The target is a Zf-RVT domain-containing protein from Cephalotus follicularis.

Target sequence: MVWREVLLMCNIVRPLLSWAEEVLWMSTHARGSAFHHTVRRLAFAATVYHLWMERNRRCFMNAFLPCQEIIRLVKQDVCGKLASGNSYPSCDRYHSLCVNWGVPLVEVN

Starting minibinder sequence: MMEKIEEAAEKAIKKEISNEEIVKVLEEGIEKVKSKSVRERARLFVEDNRKNEMALVMYLTYIALRISSSMKEFDKVWDKVTEFLLQ

Computed backbone of the complex, before any changes:
Amino acid sequence: MVWREVLLMCNIVRPLLSWAEEVLWMSTHARGSAFHHTVRRLAFAATVYHLWMERNRRCFMNAFLPCQEIIRLVKQDVCGKLASGNSYPSCDRYHSLCVNWGVPLVEVN
Amino acid sequence: MMEKIEEAAEKAIKKEISNEEIVKVLEEGIEKVKSKSVRERARLFVEDNRKNEMALVMYLTYIALRISSSMKEFDKVWDKVTEFLLQ
Repeated sequence: MVWREVLLMCNIVRPLLSWAEEVLWMSTHARGSAFHHTVRRLAFAATVYHLWMERNRRCFMNAFLPCQEIIRLVKQDVCGKLASGNSYPSCDRYHSLCVNWGVPLVEVN
Repeated sequence: MMEKIEEAAEKAIKKEISNEEIVKVLEEGIEKVKSKSVRERARLFVEDNRKNEMALVMYLTYIALRISSSMKEFDKVWDKVTEFLLQ
């Protein structure tokens, strides 16, 4: 569920894959310096971490975060990294992606 | 610090690093994270997963996300960790 929503936020529409296939897909389809590839890599790293933390929480705390909270934490990490790296896009083609992730479009003059 | 993280991932690919050595790299990297709450959770994660090489190597990527100063630094770690996962 969480991973499906993250993929949709990256504008990726495809069936879910096994873990190994997801890693392979990202290593081949999220390569390069283009903004959408940058977002994909960050989203993958953050999602894996937060899903792993949720599994541990279920084991020790008998508590579960709703999917929307996990997604919010992923967004927070991605936005924070983009801001710290000054990695904002300067082109309208990424408008929907920026809306999905809450990332401002930066006008470079 | 980012050079140590990248090196640890590379050595994991080559089977040239122990879990304890990865933990030491992670602990050093965690201390560079600005958020106190993230540092505390990261220490707990490392303790809970000391025997889980895959968890430790994947966590190098998350620490790199938190402490790198550029996407280039992050991407070097990301490339190595994904290579590790695919072997």

Every structure and binding outcome described here comes from computation, not from experiment.

Trial 1. What happens with methionine in place of the binder's Asp48, a helix 3 residue that only grazes target Asn56 and Phe60?

Result: Predicted binding is improved, and Met48 is carried forward. It packs against both target residues, probably because a longer, uncharged side chain can cover the phenylalanine ring, which offers little to a carboxylate.

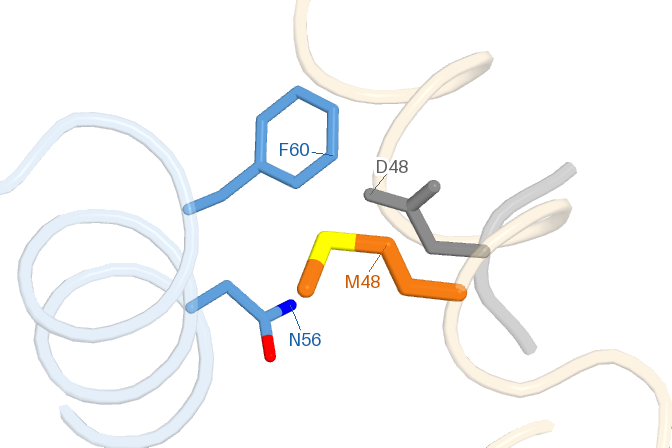
Methionine (orange) in place of Asp48 (gray), with target Asn56 and Phe60 in blue. Here and below, any dashes link polar atoms that lie close in one sampled model; a bond that most other predictions lack is treated as absent in the text.

Trial 2. On binder helix 4, Leu65 rests against target Leu42. What does isoleucine in its place do?

Result: Predicted binding is essentially unchanged, so Leu65 stays. Isoleucine touches target Leu42, Ala45, Ala46 and Lys81, and binder Phe45 gains contact with target Tyr49, but the added contacts bring no clear benefit.

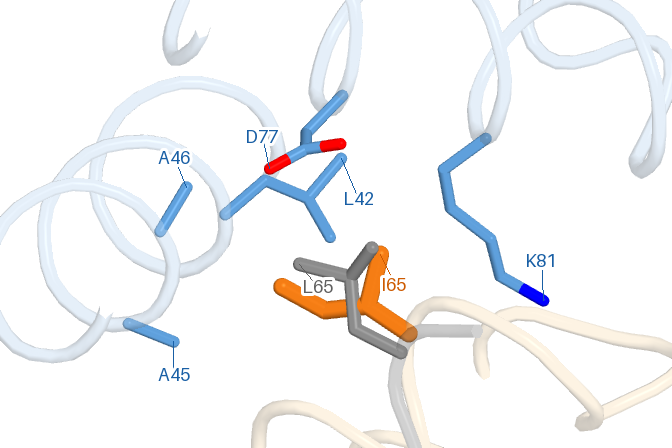
Isoleucine in place of Leu65, near target Leu42, Ala45, Ala46 and Lys81.

Trial 3. Binder Tyr62, on helix 4, lies against target Ala46, Tyr49 and Asp77 and hydrogen-bonds to that aspartate. How does threonine fare in its place?

Result: Predicted binding is greatly reduced, and Tyr62 is retained. The binder can no longer be placed reliably on the target. Threonine has a hydroxyl too, but is probably too short to reach the aspartate or fill the ring's space.

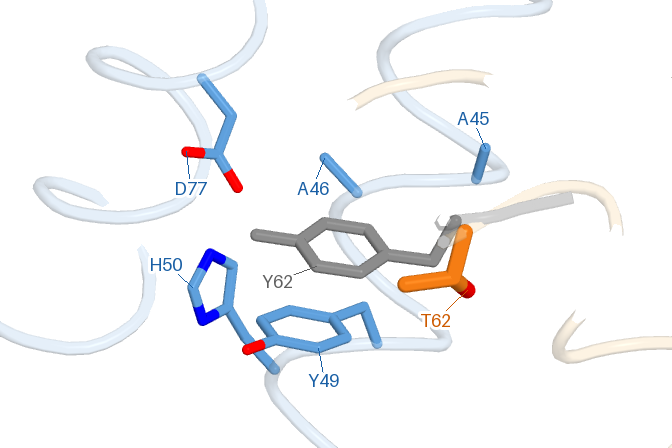
Threonine in place of Tyr62, near target Ala46, Tyr49 and Asp77.

Trial 4. What follows from valine in place of binder Met58, which contacts target Trp19, Val48 and Trp52 from helix 4?

Result: The mutation leaves predicted binding about unchanged and is not kept. Valine loses target Trp19 but still meets Val48 and Trp52, suggesting that a smaller nonpolar residue is adequate here.

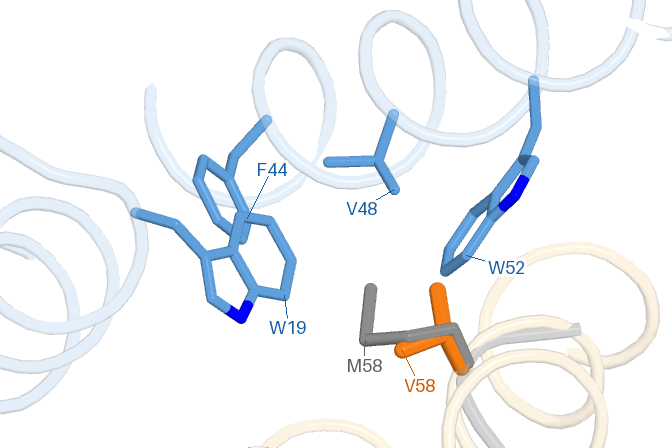
Valine in place of Met58, beside target Trp19, Val48 and Trp52.

Trial 5. How does the binder respond to histidine in place of Leu65, the neighbor of target Leu42?

Result: Predicted binding is sharply reduced, so leucine remains. No dependable bound arrangement emerges. Since isoleucine is tolerated, the likely problem is fitting a polar, rigid ring into a spot suited to aliphatic side chains.

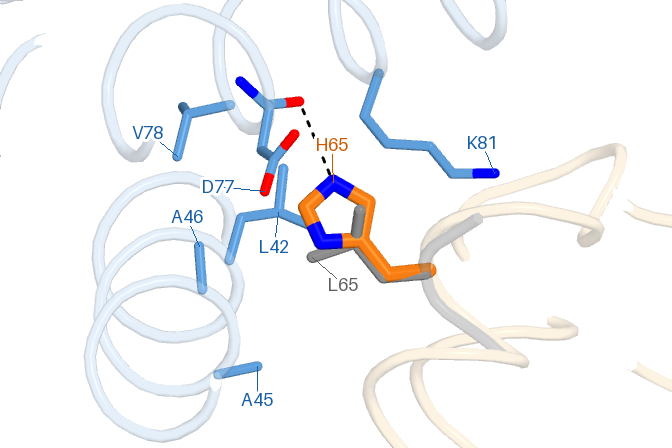
Histidine in place of Leu65, near target Leu42, Ala45, Ala46 and Lys81.

Trial 6. Binder Tyr62 contacts target Ala46, Tyr49 and Asp77, while binder Met71, on helix 5, meets target Thr38, Leu42 and Lys81. What comes of asparagine in place of Tyr62 together with tyrosine in place of Met71?

Result: Predicted binding is reduced, and both mutations are dropped. The modelled complex is too uncertain for its contacts to be read. Losing Tyr62 is a plausible cause given trial 3, but the effect of Tyr71 cannot be separated from it.

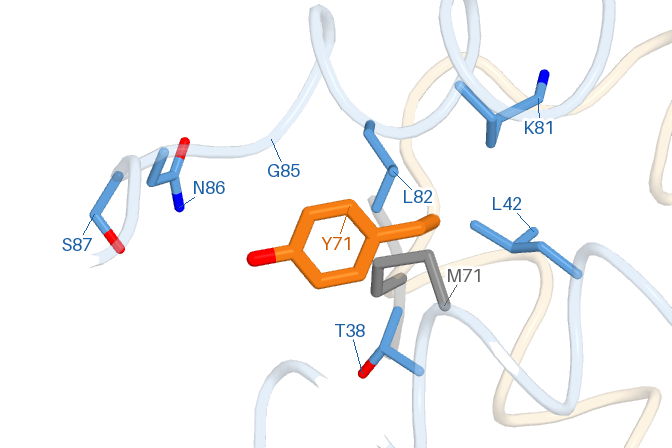
Tyrosine in place of Met71, near target Thr38, Leu42 and Lys81.

Trial 7. Leu44 on binder helix 3 has no consistent target partner, and Met54 on helix 4 just brushes target Trp19 and Trp52. What is the effect of tryptophan in place of Leu44 with leucine in place of Met54?

Result: With predicted binding roughly unchanged, neither is adopted. Trp44 spreads over target Met53, Asn56, Phe60 and Met61, and Leu54 meets target Trp52. Binder Met48 loses its contact with target Asn56, so the new packing may partly displace the old.

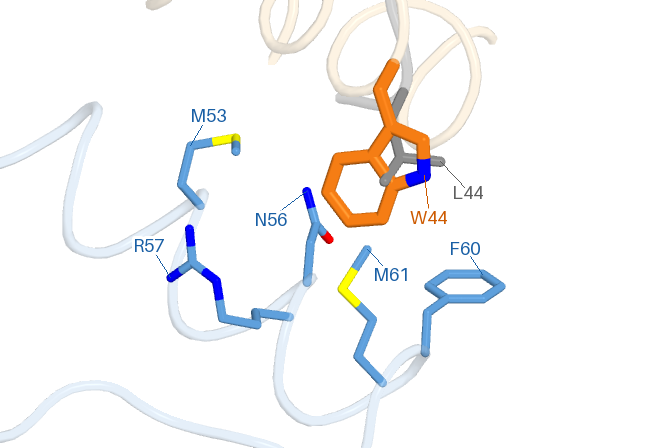
Tryptophan in place of Leu44, beside target Met53, Asn56, Phe60 and Met61.

Trial 8. Asp75 on binder helix 5 forms a salt bridge with target Arg41. What happens with glutamine in its place?

Result: Predicted binding is effectively unchanged, and Asp75 stays. Glutamine hydrogen-bonds to the arginine and lies against it, which may make up for the lost charge pair. Other contacts also appear, including one between binder Thr61 and target Ala45.

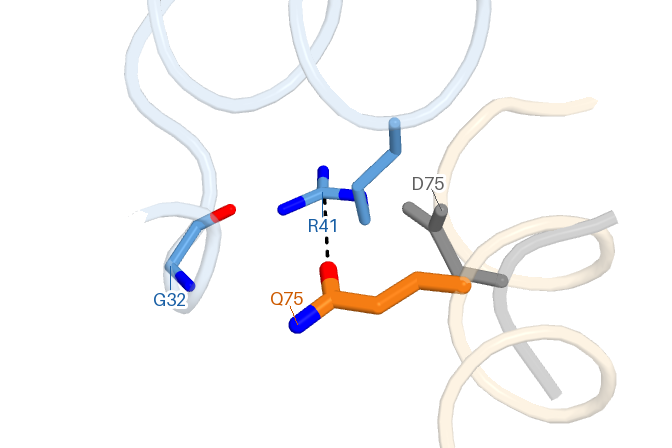
Glutamine in place of Asp75, with target Gly32 and Arg41.

Trial 9. On binder helix 4, Met58 touches target Trp19, Val48 and Trp52, and its neighbor Tyr59 touches target Tyr49. How does the design fare with isoleucine in place of Met58 and leucine in place of Tyr59?

Result: Predicted binding is greatly improved, and both join Met48 in the best design so far. Ile58 keeps methionine's partners and adds target Tyr49, which Leu59 also contacts. On helix 3, binder Leu44 gains target Met53 and Met61, binder Phe45 gains target Tyr49, and binder Arg41 eases off target Met53. The compact aliphatic pair may let both helices settle against this aromatic-rich surface, though neither mutation can be credited alone.

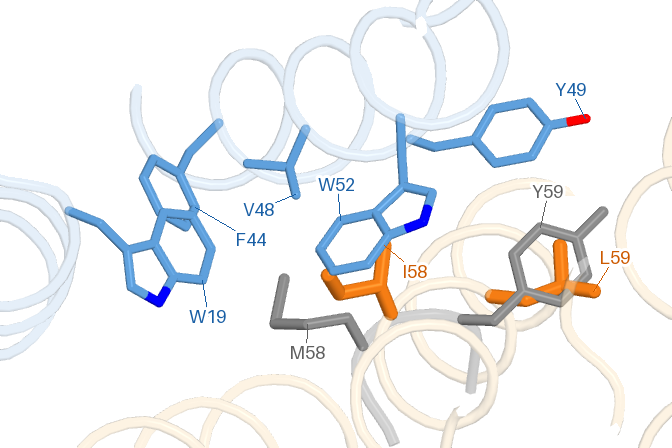
Isoleucine in place of Met58 and leucine in place of Tyr59, with target Trp19, Val48, Tyr49 and Trp52.

Trial 10. What does lysine do in place of binder Arg66, which forms a salt bridge from helix 4 to target Asp77?

Result: Predicted binding is about unchanged, so Arg66 remains. Lysine makes the same salt bridge, suggesting that either positive side chain serves.

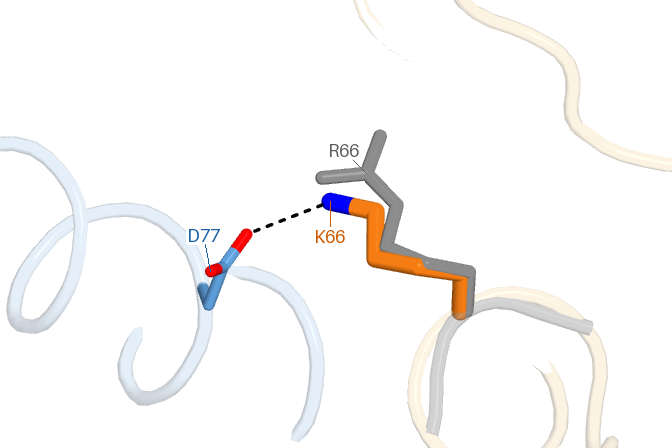
Lysine in place of Arg66, beside target Asp77.

Trial 11. Thr82 on binder helix 5 makes only glancing contact with target Val23 and Ser27. What follows from leucine in its place?

Result: Leucine leaves predicted binding essentially unchanged and is set aside. It packs against target Ser27, while binder Trp78 trades target Met26 for Ala45 and binder Tyr62 loses target Ala46. These gains and losses may cancel.

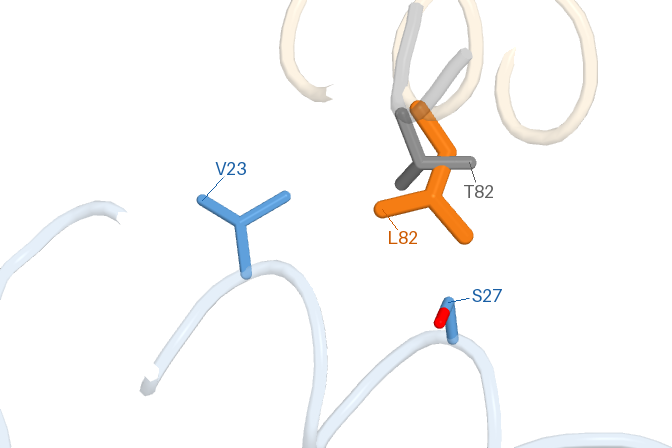
Leucine in place of Thr82, near target Val23 and Ser27.

Trial 12. The binder's Arg41, on helix 3, skims target Tyr49 and Met53, and its Phe74, on helix 5, sits against the target's Arg41, Leu42 and Ala45. What comes of leucine in place of binder Arg41 plus glutamine in place of Phe74?

Result: Predicted binding is strongly reduced, and the pair is discarded. Leu41 skims the same residues as before, but Gln74 only brushes target Thr38 and Arg41. The binder shifts, losing contacts with target Met61 and Trp19 and the hydrogen bond from its Asn49 to target Asn56. Exchanging a well-packed ring for a polar amide may remove an anchor, although this trial alone cannot separate the two mutations.

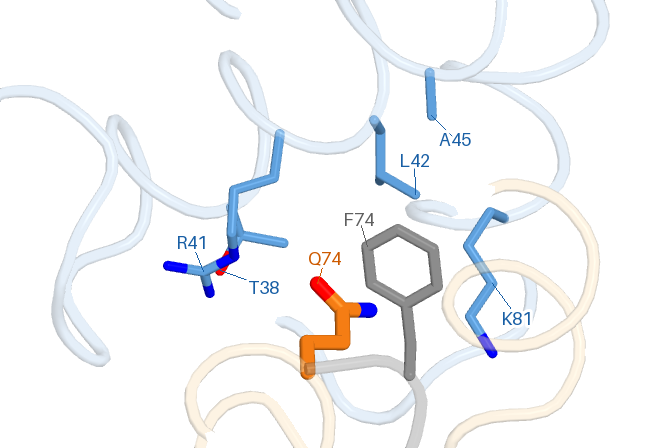
Glutamine in place of Phe74, near target Thr38, Arg41, Leu42 and Ala45.

Trial 13. What does leucine in place of binder Arg41 do alone, where arginine lightly touches target Tyr49 and Met53?

Result: Predicted binding is practically unchanged, and arginine stays. Leucine makes the same faint contacts. This points to the loss of Phe74 as the main cause of the drop in trial 12.

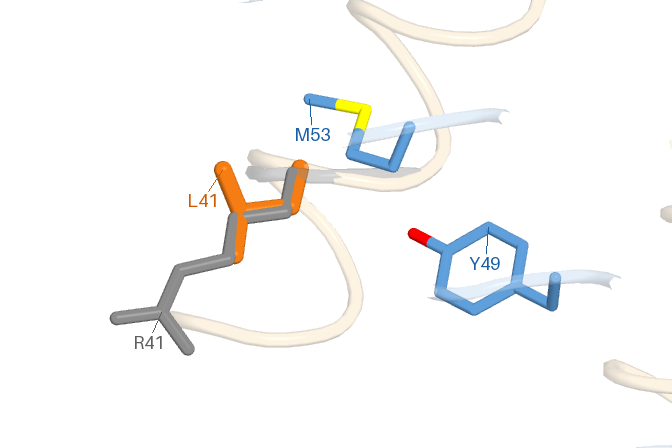
Leucine in place of binder Arg41, near target Tyr49 and Met53.

Trial 14. Binder Tyr62 packs against target Ala46, Tyr49 and Asp77, with a hydrogen bond to the aspartate. How does phenylalanine, the same ring without the hydroxyl, fare in its place?

Result: Predicted binding is greatly reduced, so tyrosine is kept. The ring still meets target Tyr49 and Asp77, but the hydrogen bond is gone. Binder Met48, Asn49 and Ile58 also lose their respective contacts with target Met53, Asn56 and Tyr49. Taken with the threonine and asparagine variants, this suggests that the site needs both the ring and the hydroxyl at its tip.

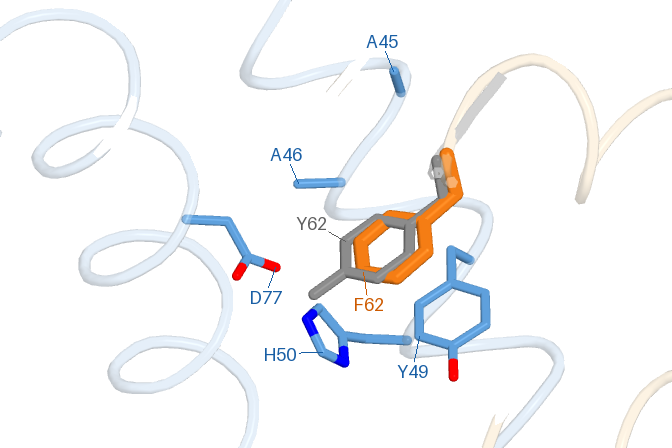
Phenylalanine in place of Tyr62, with target Ala46, Tyr49 and Asp77.

Trial 15. What happens with phenylalanine in place of binder Leu85, which meets target Trp19 and Val23 from helix 5?

Result: The larger residue leaves predicted binding about unchanged and is not adopted. It has the same partners, and a backbone hydrogen bond appears between binder Leu65 and target Lys81. The patch seems to accept either nonpolar shape.

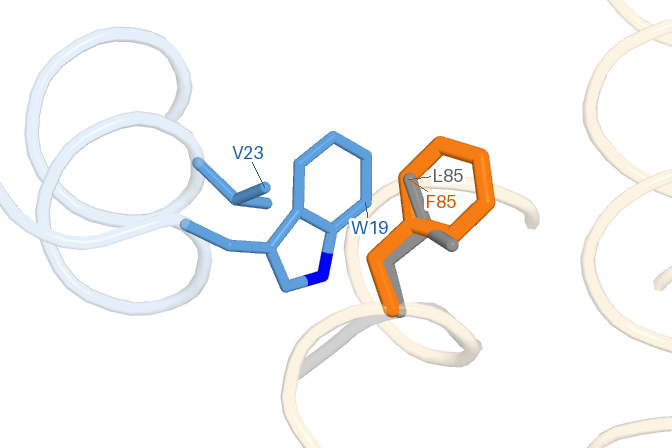
Phenylalanine in place of Leu85, beside target Trp19 and Val23.

Trial 16. What is the effect of isoleucine in place of binder Thr82, which scarcely reaches target Val23 and Ser27?

Result: Predicted binding is improved, and Ile82 enters the best design so far. It packs against target Ser27, as leucine does, but without the rearranged contacts of trial 11. Isoleucine branches at the same carbon as threonine, so it may add nonpolar surface while preserving the local fit.

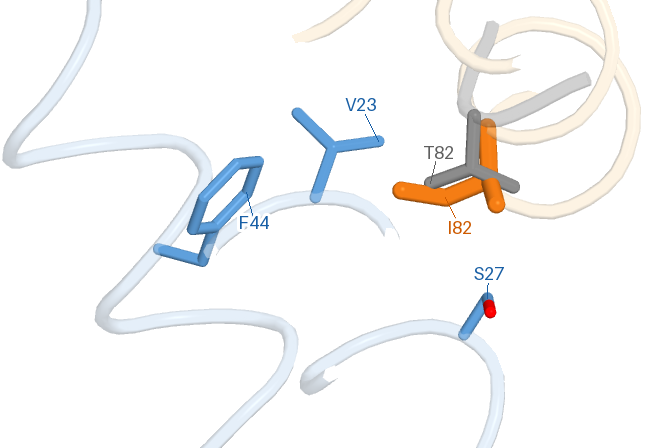
Isoleucine in place of Thr82, near target Val23, Ser27 and Phe44.

Trial 17. On binder helix 4, Ala55 rests on target Trp52 and Leu59 on target Tyr49. What follows from glycine in place of both Ala55 and Leu59?

Result: Predicted binding is roughly unchanged, and neither glycine is kept. Both make only faint contact with those rings, and packing elsewhere on target Trp19 and Met61 is lost. New polar links may compensate: binder Asp79 forms a salt bridge with target Arg31, and backbone hydrogen bonds join binder Leu65 to target Lys81 and binder Trp78 to target Arg41.

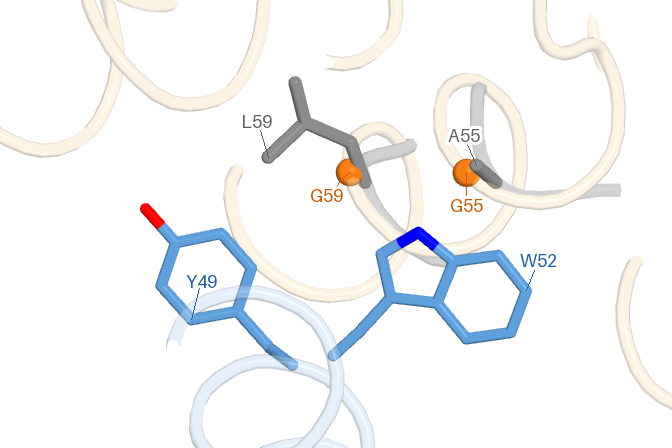
Glycine in place of both Ala55 and Leu59, with target Tyr49 and Trp52.

The best design overall comes from trial 16, with predicted binding greatly improved over the start. It has methionine in place of Asp48, isoleucine in place of Met58, leucine in place of Tyr59 and isoleucine in place of Thr82.

Final sequence: MMEKIEEAAEKAIKKEISNEEIVKVLEEGIEKVKSKSVRERARLFVEMNRKNEMALVILLTYIALRISSSMKEFDKVWDKVIEFLLQ

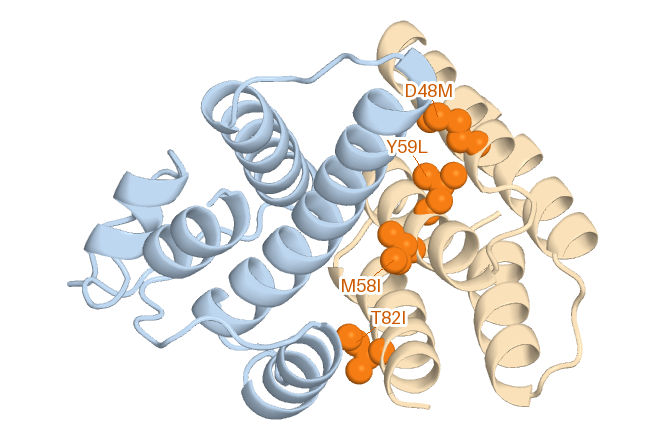
The final complex, with the target in pale blue, the binder in pale orange and the side chains that differ from the start as orange spheres.

The predictions favor a binder that covers this target's helices with nonpolar side chains around a well-placed hydrogen bond. The clearest preferences are tyrosine at binder position 62, bonded to target Asp77; phenylalanine at 74, against target Arg41, Leu42 and Ala45; and leucine or isoleucine at 65, beside target Leu42. Predicted binding also benefits from methionine at 48 over target Phe60, from Ile58 and Leu59 together around target Tyr49, and from isoleucine at 82 against target Ser27.

There is more freedom elsewhere on the binder, where the models accept leucine at 41, lysine at 66, glutamine at 75, phenylalanine at 85 and even paired glycines at 55 and 59. They argue against shortening Tyr62 or removing its hydroxyl, and against polar replacements such as histidine at 65 or glutamine at 74. Extra bulk or extra contacts alone do not reliably improve predicted binding.